# Nanobody design review: a TadE-like protein

The starting design was a 124-residue nanobody (VHH) modelled against a TadE-like protein from Actinopolymorpha pittospori, possibly a single domain of it. All structures were computer-generated and all binding effects predicted from them, with nothing measured.

Target sequence: MVTLGMVWVVTAMTLQARCADAARDTARALARGESVLDSEADGRRSAPPGAHIAVGRGGGVATVEVRVDARPAWPVLAHLPPVTVSGRAVVALEPGTP

Starting nanobody: QVQLQESGGGLVQPGGSLRLSCAASGRTFSTSSMGWFRQAPGKGREFVASIGTDDDDTDYTDSVKGRFTISRDNAKNTMYLQMNNLKPEDTATYYCARNEGGWYVVRPDDADHWGQGTQVTVSS

Predicted complex (target, then binder):
Amino acid sequence: MVTLGMVWVVTAMTLQARCADAARDTARALARGESVLDSEADGRRSAPPGAHIAVGRGGGVATVEVRVDARPAWPVLAHLPPVTVSGRAVVALEPGTP
Amino acid sequence: QVQLQESGGGLVQPGGSLRLSCAASGRTFSTSSMGWFRQAPGKGREFVASIGTDDDDTDYTDSVKGRFTISRDNAKNTMYLQMNNLKPEDTATYYCARNEGGWYVVRPDDADHWGQGTQVTVSS
Repeated sequence: MVTLGMVWVVTAMTLQARCADAARDTARALARGESVLDSEADGRRSAPPGAHIAVGRGGGVATVEVRVDARPAWPVLAHLPPVTVSGRAVVALEPGTP
Repeated sequence: QVQLQESGGGLVQPGGSLRLSCAASGRTFSTSSMGWFRQAPGKGREFVASIGTDDDDTDYTDSVKGRFTISRDNAKNTMYLQMNNLKPEDTATYYCARNEGGWYVVRPDDADHWGQGTQVTVSS
């Protein structure tokens, strides 16, 4: 029973790492000059199913936040409240054209 | 309490133009991101265009690029969608959407507030 709780913690940490990877992938696409819509699609490939990808700009940087609500799949843990896990990336946006 | 009010919809012939307006209430318009979505009968809401807090910070769905132009006037707390060269496929209810935190509105889940919708019908 304790081992299942530890598996859930590791699972949540893995989901957070995927959110961070998706945020970074989205941010890199924005830095390449892709639109917000296309950049979100690029990051979606790394994101957990059902994750929300949010993009904003300010102060010369773009901020990407990826979050997902997760709950244990195991019946014995199904009564635990869901957790929101998230990852964030920031990328500098400079006007640069050939 | 109505926070977003769309206007400017109507019936137009193919190839025609309409200009939609979305009047927003509240002190945070200039720091909000805004967007337009549309919903045809029997379908989900589809992203049309978004605008960030900067008025040149825009994005469009592929089917409207070159025909629709989103803009904002922070002095009037109003967002606009200029729709040119309208096609029957553009027939839908058009919704204004807002994120007060400044996050871009490109998916329905990004929006904090929605308008009630304005009907656009393109038919010969």

Numbering runs sequentially along each chain, without an antibody scheme.

The binder sat across a helix and a neighbouring strand of the target. From CDR3, Trp103 lay over the target's Ala54, Val55, Gly56 and Thr63, Tyr104 paired backbones with its Val55, and Arg107 formed a salt bridge with its Glu40. From CDR2, Asp57 made a salt bridge with the target's Arg57, and Asp59 hydrogen-bonded to the helix backbone. Framework Phe47 rested on the target's Leu37.

## Step 1: V106I

With V106I, the predicted interaction was reinforced. In CDR3, Val106 had touched only the target's Val36, while isoleucine also reached Leu37 and Glu40. Its extra carbon probably covered the helix better. The edit was carried forward.

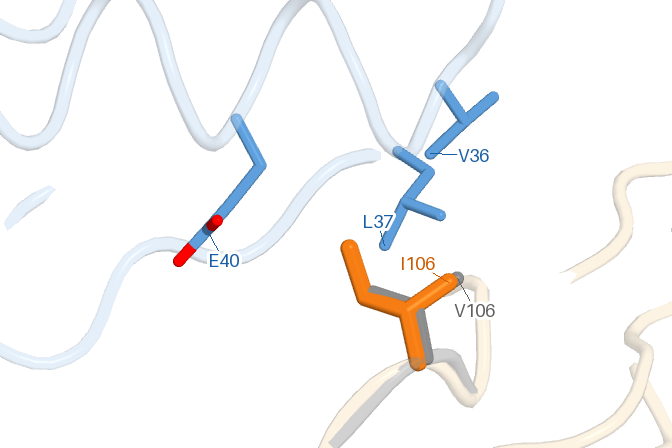
V106I beside the target's Val36, Leu37 and Glu40, with the old side chain gray, the new one orange and target residues blue. Here and below, any dashes link polar atoms that lie close in one sampled model; the text follows the consensus of the predictions, so the two can differ.

## Step 2: D57H, I106Y, D109F

Once D57H, I106Y and D109F were introduced, the binder was predicted to hold the target more loosely. They replaced the salt-bridging aspartate, the helix-facing isoleucine and a CDR3 aspartate that grazed the target's His52. No reliable pose emerged to explain the drop, and none was kept.

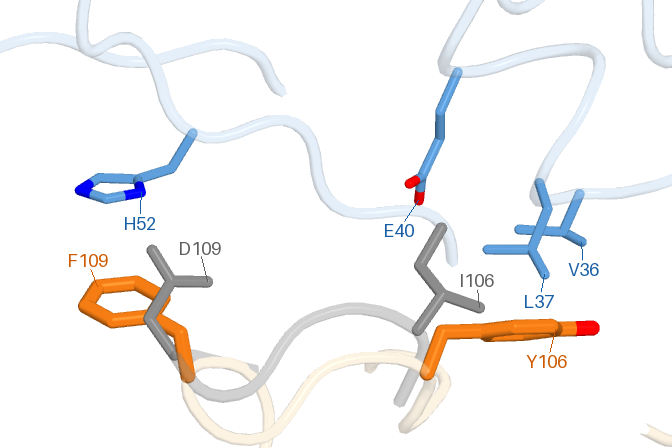
I106Y and D109F with the target's Val36, Leu37, Glu40 and His52.

## Step 3: D110F

Engineered into the best design so far, D110F loosened predicted binding. CDR3's Asp110 had hydrogen-bonded to the target's His52, which phenylalanine's side chain cannot do. The model could not place the variant with confidence, and it was set aside.

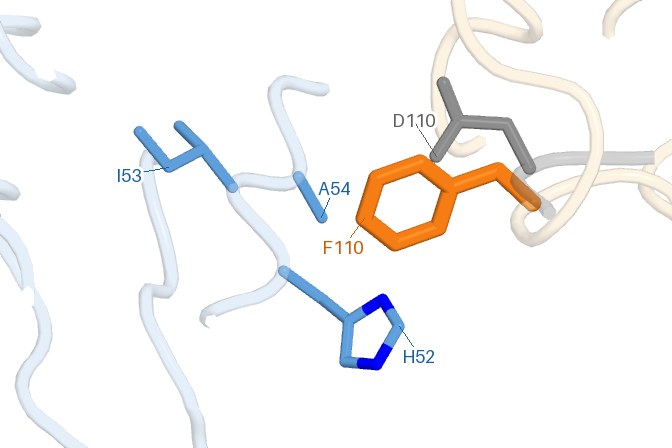
D110F with the target's His52, Ile53 and Ala54.

## Step 4: D57G, D59G, Y104L

What D57G, D59G and Y104L did to predicted binding was reduce it. They removed both side chains bonding to the target's Arg57, along with Asp59's hydrogen bonds to Ser35 and the helix backbone. Those losses may have mattered, but the pose was uncertain. The edits were dropped.

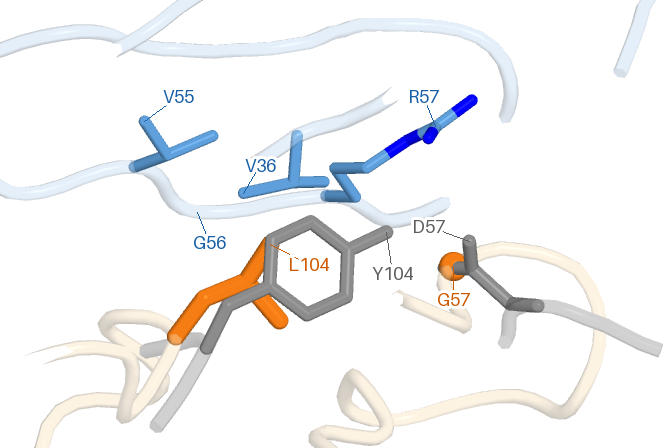
Y104L and D57G with the target's Val36, Val55, Gly56 and Arg57.

## Step 5: D56T, G102P, D110R

Next came D56T, G102P and D110R, and predicted affinity worsened sharply. The binder's Asp56 had touched the target's Pro98, Gly102 had brushed Gly56, and Asp110 had bonded to His52. Proline may have strained CDR3, though no dependable pose supported this. All were discarded.

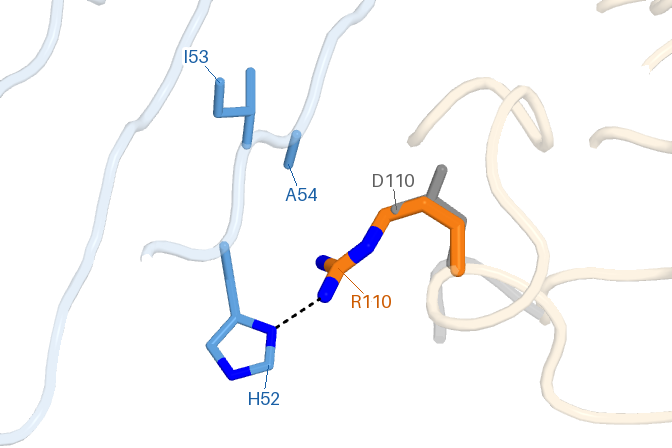
D110R with the target's His52, Ile53 and Ala54.

## Step 6: I106Y, D109F, D110F

Due to I106Y, D109F and D110F, the modelled interaction was greatly reinforced. Tyr106 gave up the target's Leu37 but kept Val36 and Glu40, reached Val55 and hydrogen-bonded to the Ile53 backbone. Phe109 lay against the target's His52, and Phe110 covered His52, Ile53 and Ala54.

Trading two charges for rings plausibly buried more of the strand. Each edit had already appeared in a losing variant, so the benefit seemed to depend on the combination. This became the best design so far.

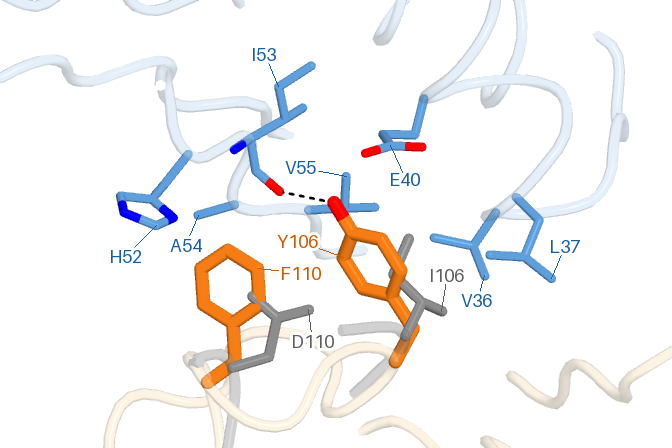
I106Y and D110F with the target's Val36, Glu40 and His52 to Val55.

## Step 7: Y104F, F109L, F110S

With Y104F, F109L and F110S in place, the binder was expected to bind far more loosely. It lost the tyrosine hydroxyl near the target's Arg57 and both rings over His52. No convincing pose showed which loss mattered most, and the variant was abandoned.

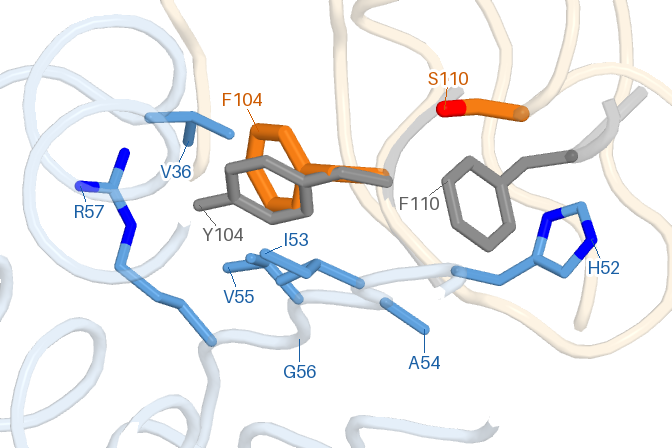
Y104F and F110S with the target's Val36 and His52 to Arg57.

## Step 8: D57H

Built into the best design so far, D57H preserved predicted binding. Histidine still leaned on the target's Arg57 but formed no salt bridge, suggesting that this charge pair was dispensable. The edit was not adopted here.

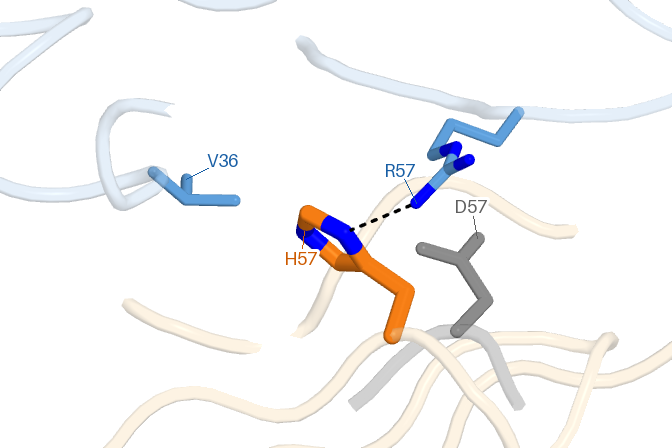
D57H with the target's Val36 and Arg57.

## Step 9: Y104Q

Y104Q did essentially nothing to predicted binding. Glutamine lost the ring's contact with the target's Val36, Gly56 and Arg57, but kept the Val55 backbone pairing and a hydrogen bond to Arg57. The binder's Asp59 also gained a salt bridge to that arginine, perhaps compensating. Tyr104 stayed in place.

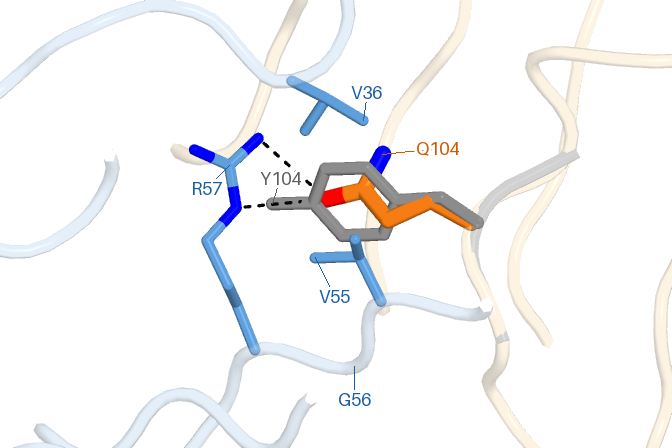
Y104Q with the target's Val36, Val55, Gly56 and Arg57.

## Step 10: D57Q, Y106M, F110M

For D57Q, Y106M and F110M, predicted affinity fell steeply. Gln57 hydrogen-bonded to the target's Arg57, but Met106 touched only the helix and lost the Ile53 backbone bond, while Met110 reached only Ala54. The flexible chains seemed poor substitutes for rings along the strand. None was retained.

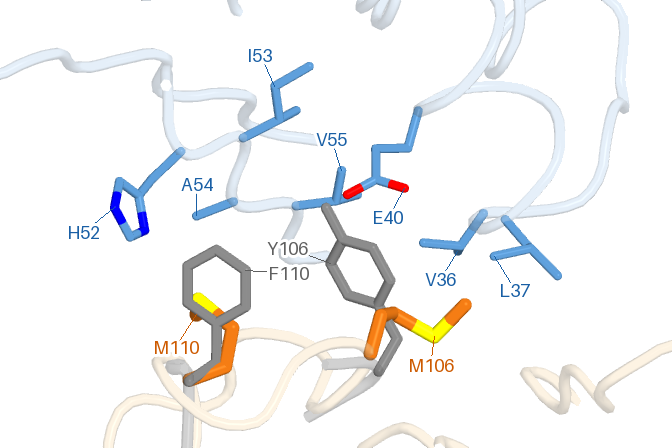
Y106M and F110M with the target's Val36, Leu37, Glu40 and His52 to Val55.

## Step 11: D57Y, R107N, F109I

Under D57Y, R107N and F109I, the computed interaction was undermined. Tyr57 added contacts with the target's Val36 and Pro98, and Ile109 still met His52. Asn107, however, lost the Glu40 salt bridge and found no steady partner. That was a plausible cause, though never isolated, and the set was dropped.

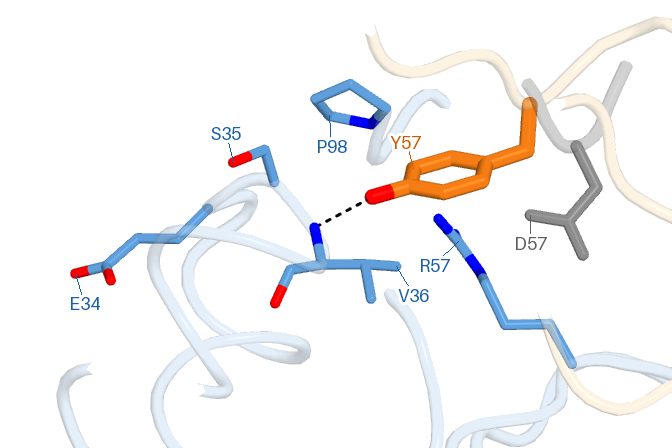
D57Y with the target's Ser35, Val36, Arg57 and Pro98.

## Step 12: D57N, F109M, F110Y

Once D57N, F109M and F110Y were made, the binder was predicted to bind much more weakly. Asn57 still touched the target's Arg57, without a salt bridge, and Met109 still touched His52. Tyr110 hydrogen-bonded to the Ile53 backbone but left His52 and Ala54, suggesting that the new bond was a poor trade for coverage. The edits went no further.

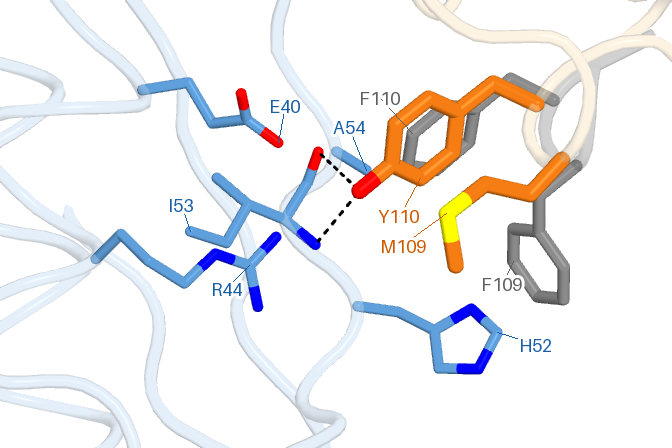
F110Y and F109M with the target's Glu40, Arg44, His52, Ile53 and Ala54.

## Step 13: D57Q, W103L, F110K

Added to the best design so far, D57Q, W103L and F110K greatly loosened predicted binding. Trp103 had spanned the target's Ala54, Val55, Thr63 and Glu65. Leucine offered less surface, and lysine put a charge where Phe110 had covered the strand. Either could have hurt, but the pose was unresolved. None was kept.

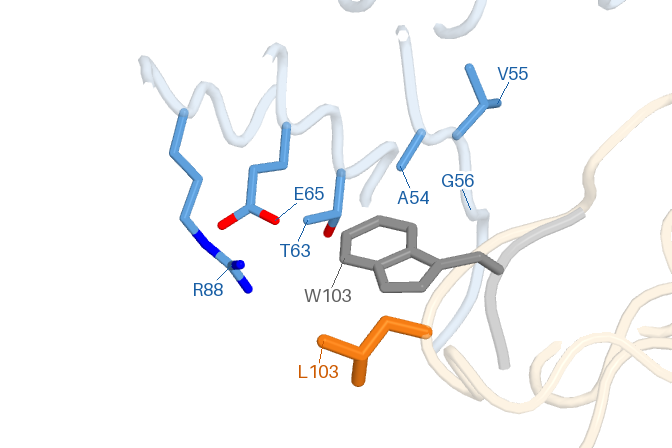
W103L laid onto the earlier pose, with the target's Ala54 to Gly56, Thr63 and Glu65.

## Step 14: Y106F

What Y106F did to predicted binding was reduce it drastically. Only a hydroxyl was removed, which pointed to Tyr106's hydrogen bond with the target's Ile53 backbone as an anchor for this arrangement of CDR3. The variant had no trustworthy pose to confirm that, and tyrosine stayed.

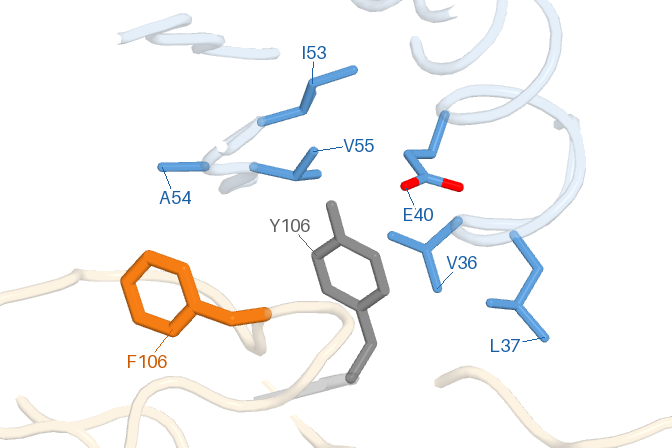
Y106F laid onto the earlier pose, with the target's Val36, Glu40, Ile53 and Val55.

## Step 15: S33Y, W103E, F110L

S33Y, W103E and F110L came next, and predicted affinity worsened greatly. In CDR1, Tyr33 made a new hydrogen bond to the target's Arg57 backbone. Glu103 and Leu110, however, each rested only on Ala54, and Glu103 sat near the target's like-charged Glu65. Lost coverage and repulsion probably outweighed the bond. The variant was discarded.

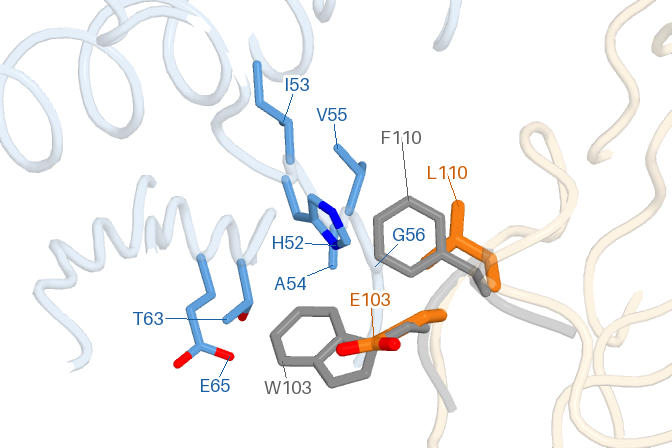
W103E and F110L with the target's His52 to Gly56, Thr63 and Glu65.

## Step 16: D59H, G102N, Y106W

Due to D59H, G102N and Y106W, the predicted interaction was severely undermined. The edits replaced the residues bonding to the target's Val36 and Ile53 backbones and enlarged a glycine close to Val55 and Gly56. Crowding was possible, but no firm pose showed it. All were left behind.

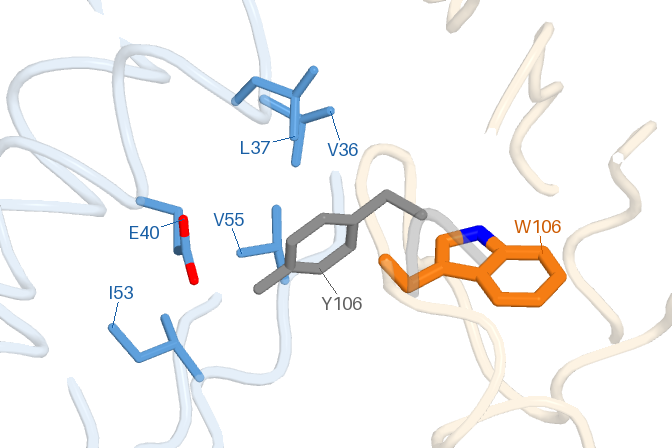
Y106W laid onto the earlier pose, with the target's Val36, Glu40, Ile53 and Val55.

## Step 17: D57H, E100D, Y104Q

With D57H, E100D and Y104Q adopted, the binder was predicted to bind more tightly. His57 lay against the target's Arg57, which also bonded to Gln104 and formed a salt bridge with Asp59. CDR3 position 100 had no steady target contact before or after. D57H and Y104Q had each been neutral alone, and the contacts did not explain the gain. All three were carried forward.

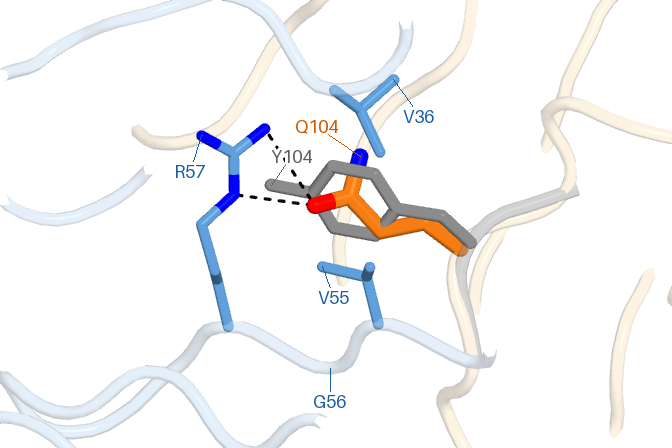
Y104Q with the target's Val36, Val55, Gly56 and Arg57.

## Step 18: D59N, W103D, F109Q

Engineered into the best design so far, D59N, W103D and F109Q markedly loosened predicted binding. Asn59 hydrogen-bonded to the target's Ser35 but lost the Arg57 salt bridge and the Val36 backbone bond. Asp103 and Gln109 only skimmed the strand, probably exposing surface the rings had buried. The edits were rejected.

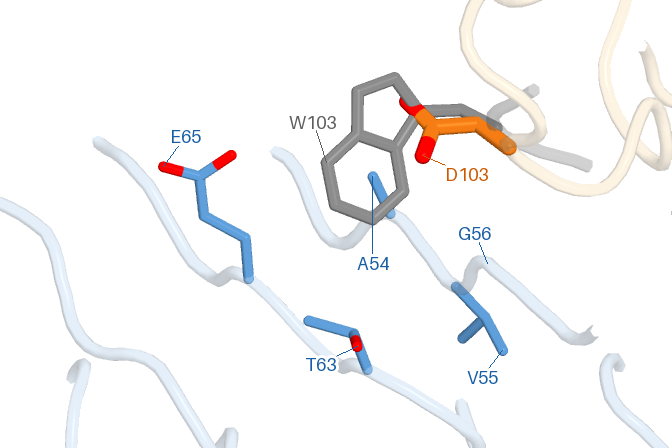
W103D with the target's Ala54 to Gly56, Thr63 and Glu65.

## Step 19: Y106F, F109D, F110L

Y106F, F109D and F110L reduced predicted binding by a wide margin. They removed the hydroxyl bonded to the target's Ile53 and both rings on His52. The pose was uncertain, but Y106F alone had been enough for a large drop earlier. None was adopted.

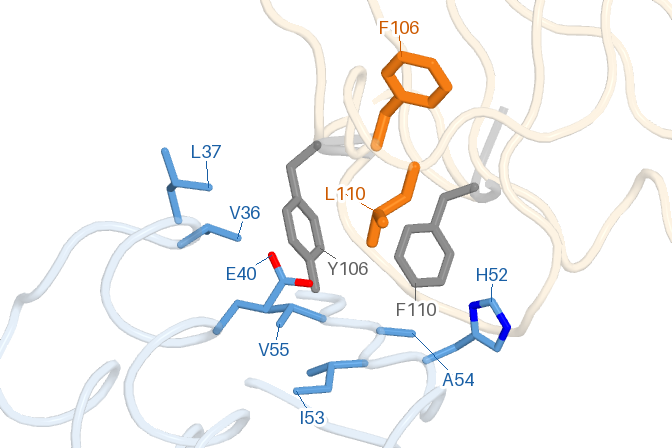
Y106F and F110L with the target's Val36, Glu40 and His52 to Val55.

## The final design

The overall best came from step 17, differing from the start by D57H, E100D, Y104Q, V106Y, D109F and D110F. It was predicted to bind far better than the starting design, with moderate confidence in the modelled interface.

Final nanobody: QVQLQESGGGLVQPGGSLRLSCAASGRTFSTSSMGWFRQAPGKGREFVASIGTDDDHTDYTDSVKGRFTISRDNAKNTMYLQMNNLKPEDTATYYCARNDGGWQVYRPFFADHWGQGTQVTVSS

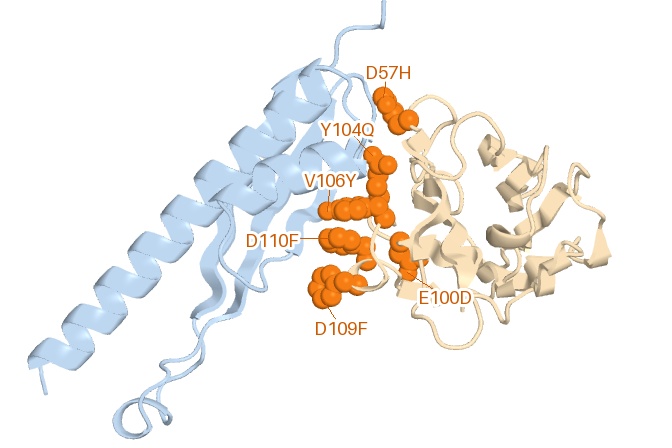
The final complex, with the target pale blue, the binder pale orange and side chains changed from the start as orange spheres.

## What this target wants

The predictions favored aromatic coverage of the target's His52 to Gly56 strand by the binder's Trp103, Phe109 and Phe110. They also favored tyrosine at 106, whose ring met the target's helix while its hydroxyl apparently anchored to the Ile53 backbone. The rings at 106, 109 and 110 paid off as a set.

Around that core, the favored design kept Phe47 on the target's Leu37, Arg107 paired with Glu40, and Asp59 linking the Val36 backbone to Arg57. Binder position 104 accepted tyrosine or glutamine, both pairing with the target's Val55 and hydrogen-bonding to Arg57. Binder position 57 accepted histidine in place of its charge.

The predictions disfavored removing the Tyr106 hydroxyl, placing an acid at 103 near the target's Glu65, and giving the strand-facing rings smaller or more polar replacements. Only the first was tested alone.